A protein surface that mixes oily side chains with charged ones poses a chemical problem: a binder must displace water from the nonpolar groups without leaving buried charges unpaired. The site considered here is such a surface, formed by strands and loops of a bacterial DUF2147 domain-containing protein.

Target sequence: MSKFAKAACLASVLGLFSHMALADSAAGVWKTIDDETKQAKALVQITESASGELNGKIIKLFANPEAVCDKCEGERKGKPVNGMQILWGLKKDGAEWGNGKILDPKSGKIYTSGAKLVEDGKKLRVRGYIGPFFRSQVWERQ

The starting design is a helical minibinder of 63 residues: QEEESEVEPFQPLTPKEYEENKKRFLEWLRKKGKLTEEIEKEVEKLFENKDVKALFKIYFKVQ

Predicted starting complex, target first:
Amino acid sequence: MSKFAKAACLASVLGLFSHMALADSAAGVWKTIDDETKQAKALVQITESASGELNGKIIKLFANPEAVCDKCEGERKGKPVNGMQILWGLKKDGAEWGNGKILDPKSGKIYTSGAKLVEDGKKLRVRGYIGPFFRSQVWERQ
Amino acid sequence: QEEESEVEPFQPLTPKEYEENKKRFLEWLRKKGKLTEEIEKEVEKLFENKDVKALFKIYFKVQ
């Protein structure tokens, strides 16, 4: 209780110090991990609006930095995956975010998305939905 | 098409995620008025066998 209050006070003063300031914010840089190889796949930069809405883009691809989204539709078709906005419109709802979108650059598919901070803000559980089904990933704060 | 090593925001489903997906699918069927004992048993078997294609076939038929 007192530790949380101290972190909140520091966050409002400093604004930019990610490891102390962001226990209840998803803003920052997040590392995604390939479950089979256990190697880093990408870094995703998430921004949070004043209303708490999340947006995120890939800022680094580790294994295939020149990958393109050849299965995307519209403006994304054939565009570099590095720099691509893949997460958007996630609206804050208490301790979670929901009703947003996430793009899978490999398939070009866009899913309804939600996210939740876990492990005291050190990890972000991101989900994508297809009808009643979902998949999830756990991203690591950098 | 050959596999590419690219960014994937989703991981393969864990057993816990399969169970949660099953509960969501059954509840969705119930809300649609389509959940019968026979359909529930079929869905349980399809989840147990990880038959995702058959589950999507049901989803698109009911939707």

All structures and binding changes described here are computational predictions, not laboratory observations. Each trial makes replacements in the working design, the best sequence up to that point, and is compared with it. Replacements always refer to the binder. The starting design has no reliable placement on the target, so no contacts can be assigned to it.

## Trial 1: Aromatic residues of helix 2

The predicted change in binding for F25S+W28G is a decrease. Neither design has a dependable pose, so contacts cannot explain the loss. Serine and glycine strip large nonpolar rings from helix 2, and glycine also favors helices poorly. Either effect could contribute, and the starting design is kept.

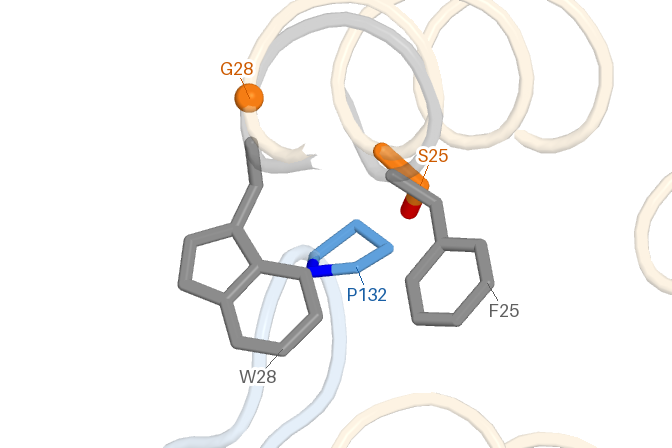
F25S+W28G is shown near target Pro132, with the old binder laid onto the new pose, old side chains in gray, new ones in orange and target residues in blue. These views use one predicted model apiece and draw its polar contacts as dashes; some don't hold up in repeat predictions, and the text doesn't count them.

## Trial 2: Aromatic residues of helix 4

Variant F56Y+Y59A is predicted to be affinity-lowering. Its placement is as uncertain as its parent's. One replacement adds a polar hydroxyl to a ring in helix 4, while the other cuts a nearby aromatic side chain down to a methyl group. A less hydrophobic helix face may be the cause, although the pair does not separate the two effects. Neither is carried forward.

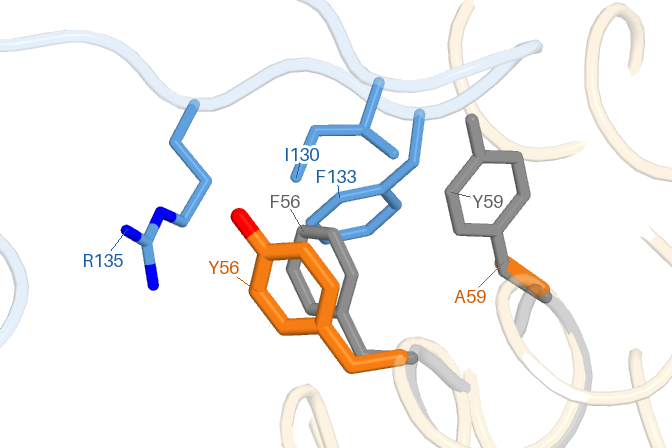
F56Y+Y59A is shown with target Ile130, Phe133 and Arg135, the old binder laid onto the new pose.

## Trial 3: Positive charges in helices 2 and 4

The E17R+L55K variant is expected to bind less tightly than the working design. It reverses a charge in helix 2 and puts a charged side chain in place of a leucine in helix 4. Lysine is costly to remove from water, so it would suit a buried position poorly, but without a trustworthy pose this remains conjecture. The pair is discarded.

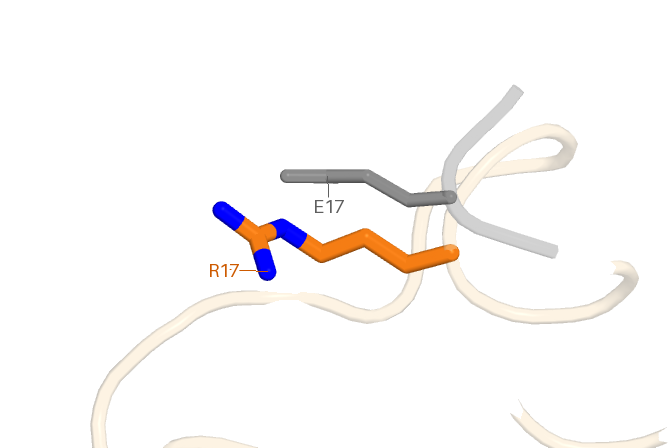
E17R is shown with the old binder laid onto the new pose and no target residue close enough to draw.

## Trial 4: Positions 9 and 28

For P9G+W28F, the computed binding is essentially unchanged, and the binder's position is unresolved. Glycine frees the backbone that proline constrains in helix 1, while phenylalanine keeps an aromatic ring in helix 2. The result suggests that position 28 tolerates a smaller ring, at least in this combination. The working design stays as it is.

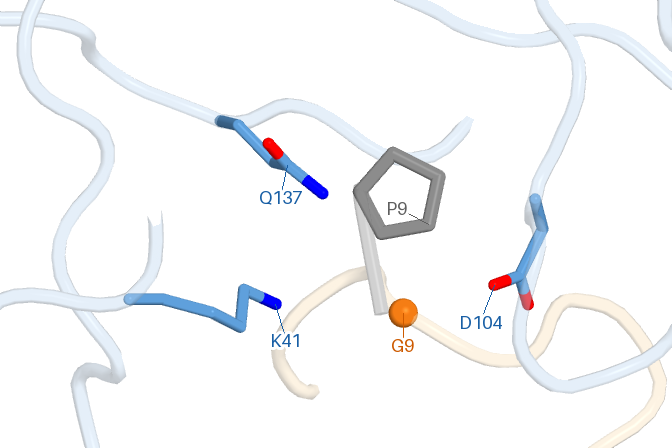
P9G is shown with target Lys41, Asp104 and Gln137, the old binder laid onto the new pose.

## Trial 5: Alanine in helix 1

Variant E6A is modelled as affinity-preserving. Alanine removes a negative charge and shortens the side chain, and neither version settles convincingly on the target. Because this replacement stands alone, it suggests that the carboxylate of binder Glu6 contributes little in this sequence. It is not adopted.

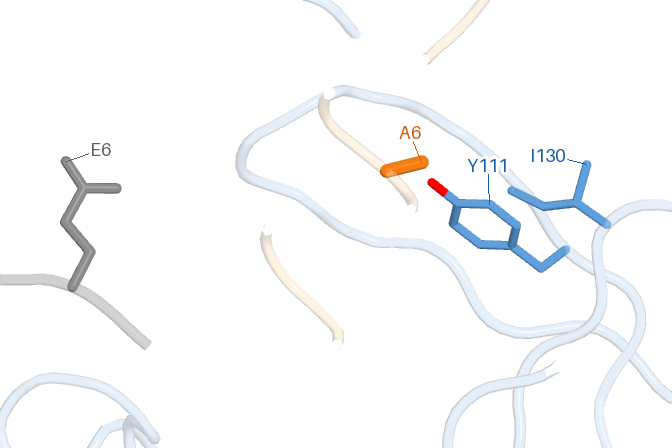
E6A is shown with target Tyr111 and Ile130, the old binder laid onto the new pose.

## Trial 6: Larger side chains at positions 7 and 17

By prediction, the V7L+E17W variant should bind less tightly than the working design. Leucine lengthens a nonpolar side chain in helix 1, and tryptophan puts a bulky indole where helix 2 had a carboxylate. No reliable contacts account for the result, but added hydrophobic area alone is evidently insufficient. Both replacements are dropped.

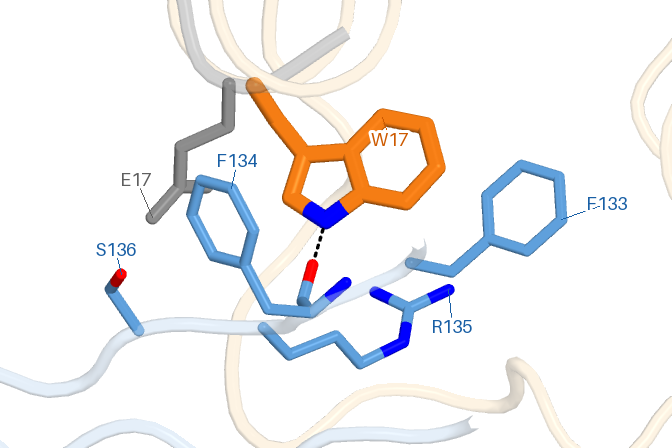
E17W is shown with target Phe133, Phe134, Arg135 and Ser136.

## Trial 7: Phenylalanines of helices 2 and 3

The computed effect of F25P+F47Y is a decrease in binding. Proline lacks the amide hydrogen needed for helical hydrogen bonding and may distort helix 2, besides removing its ring. Tyrosine adds a hydroxyl in helix 3. Both variants lacking binder Phe25 have fared worse, but each has a second replacement and an uncertain pose, so the cause is not isolated. The working design is retained.

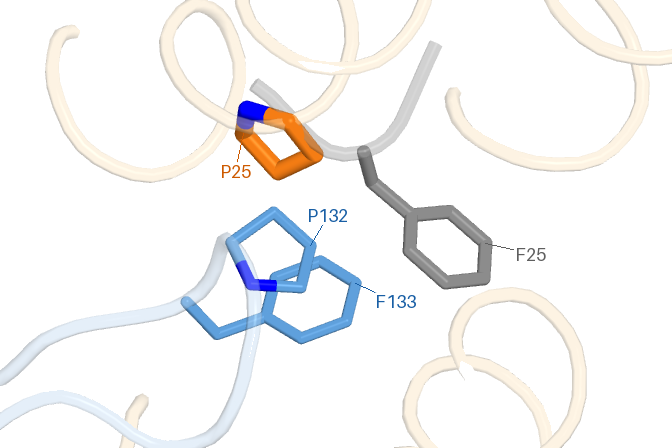
F25P is shown with target Pro132 and Phe133.

## Trial 8: Positions 6 and 10

Variant E6Y+F10M is predicted to preserve affinity. Helix 1 gains a ring at position 6 and trades one for a flexible, nonpolar methionine at position 10. No definite binding mode emerges. As with alanine, position 6 appears tolerant, though opposing effects could cancel. Neither replacement is kept.

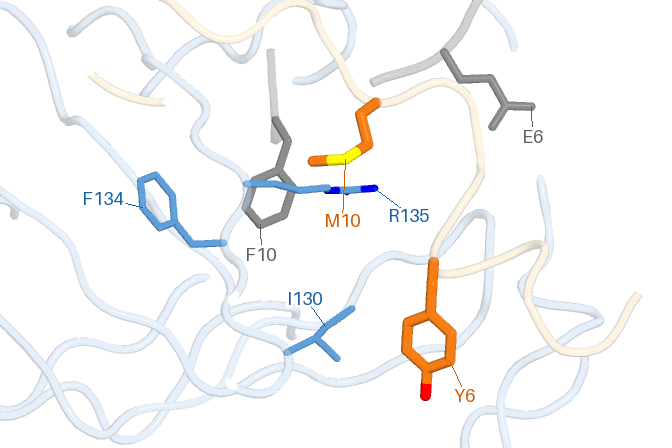
E6Y+F10M is shown with target Ile130, Phe134 and Arg135, the old binder laid onto the new pose.

## Trial 9: Positions 7 and 9

The V7E+P9G variant is expected to bind about as well as the working design. It makes the already acidic helix 1 more negative and probably more flexible, with the pose again undetermined. P9G has now appeared in two neutral pairs, which suggests that this sequence depends little on the rigidity of binder Pro9. The pair is set aside.

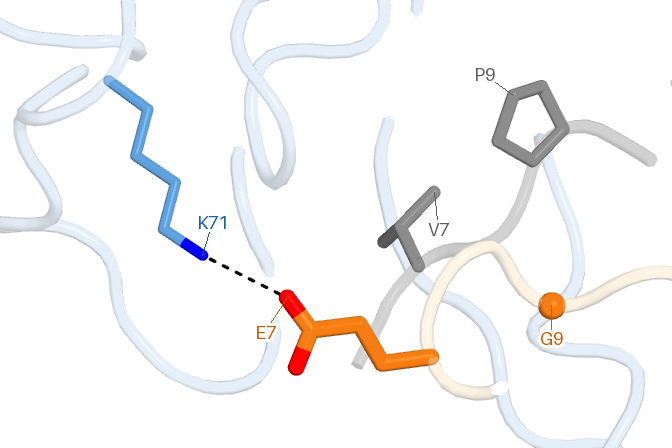
V7E+P9G is shown with target Lys71, the old binder laid onto the new pose.

## Trial 10: Isoleucines in helix 2

For E20I+R24I, predicted binding decreases. Binder Glu20 and Arg24 lie about one helical turn apart, a spacing at which opposite charges can stabilize a helix. Isoleucine side chains can form neither salt bridges nor hydrogen bonds. The uncertain poses leave open whether the cost falls on the fold or the interface, and the charged residues stay.

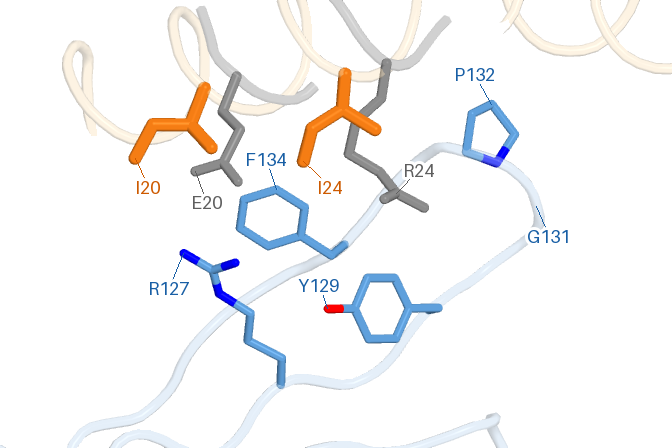
E20I+R24I is shown with target Arg127, Tyr129, Gly131, Pro132 and Phe134.

## Trial 11: Amide to acid at position 21

Variant N21D is computed to be affinity-lowering. Aspartate is nearly the same size as asparagine, but it carries a negative charge and lacks the amide's hydrogen-bond donor. Although neither pose is secure, this single replacement in helix 2 suggests that donation or neutrality matters here. Binder Asn21 is retained.

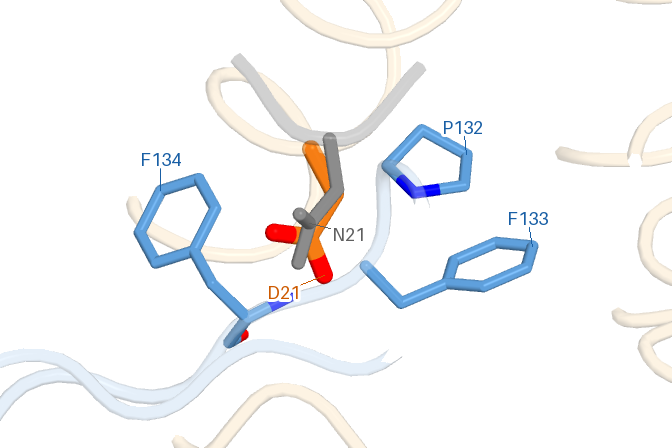
N21D is shown with target Pro132, Phe133 and Phe134.

## Trial 12: Positions 55 and 59

The L55I+Y59E variant is predicted to hold the target less tightly than the working design. In helix 4, isoleucine moves a branch closer to the backbone, and glutamate exchanges an aromatic ring for a charge. The loss of binder Tyr59, shared with trial 2, is a plausible cause, but there are no dependable contacts to compare. The pair is rejected.

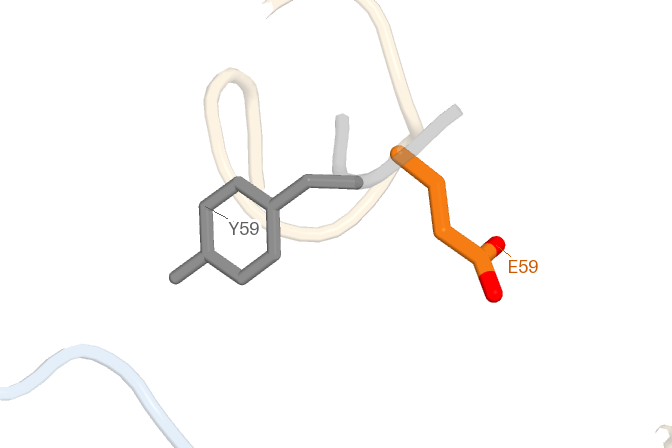
Y59E is shown with the old binder laid onto the new pose and no target residue near enough to draw.

## Trial 13: Positions 10 and 12

The predicted change in binding for F10W+P12K is a large increase. Where the parent has no reliable placement, this variant adopts a well-defined one. Binder Trp10, in helix 1, rests against target Ile130, Phe133, Phe134 and Arg135. Binder Lys12, in the following loop, forms a salt bridge with target Glu36.

The indole offers more surface than phenylalanine and probably covers this hydrophobic patch more fully. Lysine supplies a complementary charge, and removing proline may also let the loop adjust. Neither replacement is tested alone, so the gain belongs to the pair. Both enter the working design.

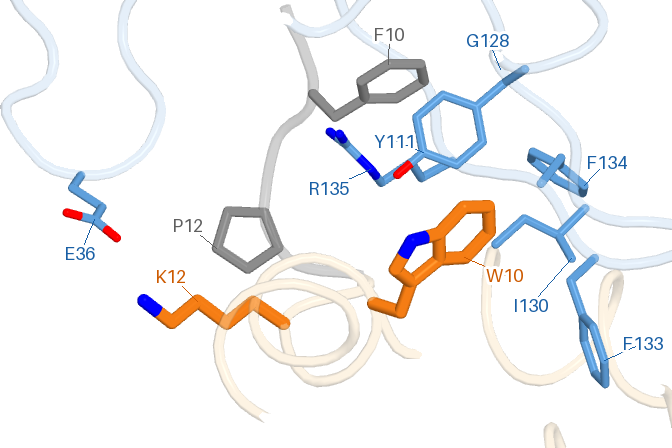
F10W+P12K is shown with target residues including Glu36, Ile130, Phe133, Phe134 and Arg135, the old binder laid onto the new pose.

## Trial 14: Positions 24 and 56

Variant R24H+F56D is modelled as strongly affinity-lowering. In the working design, Arg24 of helix 2 lies against target Tyr129, Pro132 and Phe134 and hydrogen-bonds to the backbone of Pro132. Binder Phe56, in helix 4, contacts target Ile130 and Phe133. The variant can no longer be placed with confidence.

Histidine probably cannot match arginine's reach, and aspartate would bring a charge against nonpolar side chains. Either could be responsible, and neither is kept.

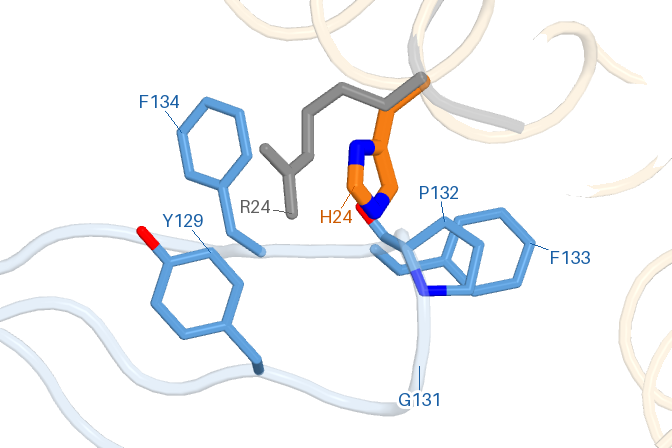
R24H is shown with target Tyr129, Gly131, Pro132, Phe133 and Phe134, the variant laid onto the earlier design's pose.

## Trial 15: A hydroxyl at position 56

The F56Y variant is expected to bind far less tightly than the working design. Tyrosine still meets target Ile130 and Phe133, but the pose shifts and contacts disappear in helix 1. Binder Glu6 parts from target Lys109, binder Pro9 from target Arg135, and binder Trp10 from target Ile130.

A reasonable inference is that this nonpolar setting cannot accommodate the hydroxyl without moving the binder. An intolerance of polar groups would also fit trials 2 and 14. A replacement can thus keep its own partners while disturbing distant ones. Binder Phe56 stays.

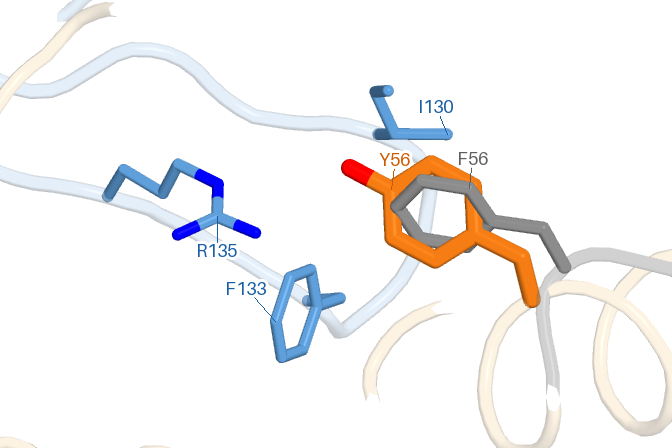
F56Y is shown with target Ile130, Phe133 and Arg135.

## Trial 16: Valine to isoleucine in helix 4

For V62I, computed binding increases. Neither side chain touches the target consistently, but elsewhere binder Asn21 gains a contact with target Phe133. The extra carbon may adjust packing within the binder and so alter how helix 2 is presented, although the contacts do not establish a mechanism. V62I joins F10W+P12K in the working design.

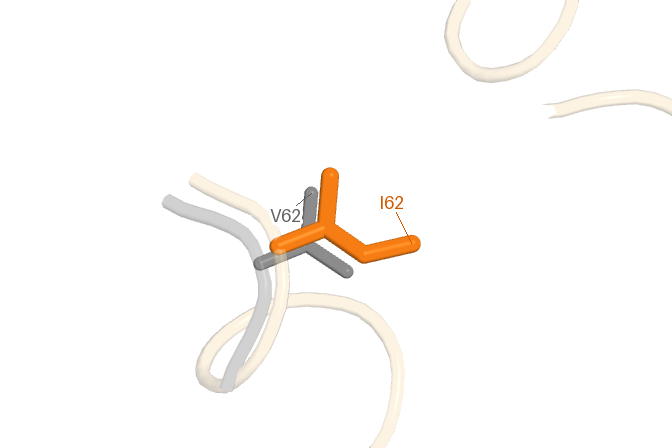
V62I is shown with no target residue close enough to draw.

## Trial 17: Alanine at position 59

Variant Y59A is predicted to lower affinity greatly. Binder Tyr59 reaches from helix 4 across target Ile130, Gly131, Pro132 and Phe133, covering the loop and adjoining strand ends. With alanine, the pose becomes uncertain. A methyl group presumably cannot replace the broad face of the ring, a reading consistent with trials 2 and 12. The replacement is discarded.

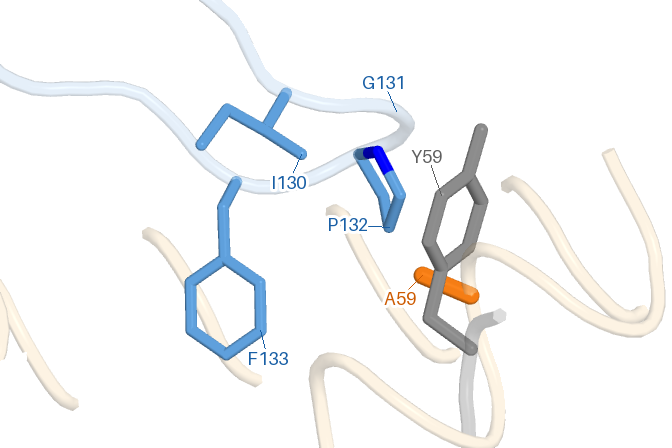
Y59A is shown with target Ile130, Gly131, Pro132 and Phe133.

## The resulting design

The best design overall is F10W+P12K+V62I, which has a confidently modelled interface and is predicted to bind far better than the starting design.

Its sequence is: QEEESEVEPWQKLTPKEYEENKKRFLEWLRKKGKLTEEIEKEVEKLFENKDVKALFKIYFKIQ

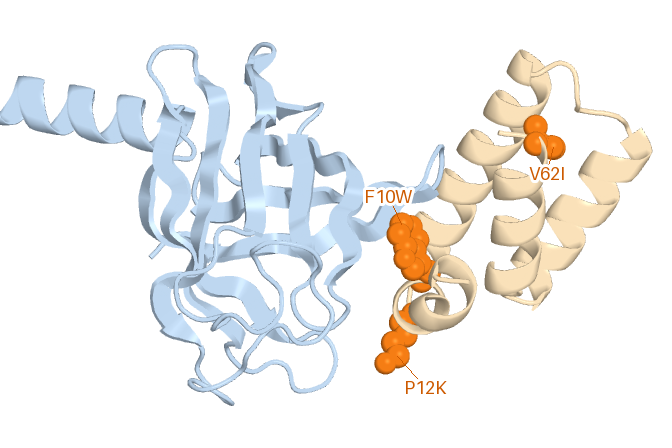
The whole final complex is shown with the target in pale blue, the binder in pale orange and the side chains that differ from the start as orange spheres.

The predictions favor a binder that surrounds the target's hydrophobic stretch from Tyr129 to Phe134 with large nonpolar side chains. The clearest evidence is for phenylalanine at binder position 56 and the tyrosine ring at 59. Tryptophan at 10 is favored together with lysine at 12, which pairs with target Glu36. In the final model, binder Phe25, Trp28, Phe47 and Leu55 complete the packing around target Pro132 and Phe133, although each is varied only in combination. Isoleucine at 62 appears to help indirectly.

Polar side chains are favored where they have specific partners. Binder Asn21 hydrogen-bonds to the backbone of target Phe134, binder Arg24 to that of target Pro132, and binder Glu20 forms a salt bridge with target Arg127. These contacts may explain the losses in trials 10 and 11. Binder Glu17 lies against target Phe134, and both pairs that replace it fare worse.

The predictions disfavor a hydroxyl or charge at binder position 56, removal of the ring at 59 and an acid at 21. With less certainty, they also disfavor removing the ring at 25 or exchanging the charged residues at 17, 20 and 24 for hydrophobic bulk.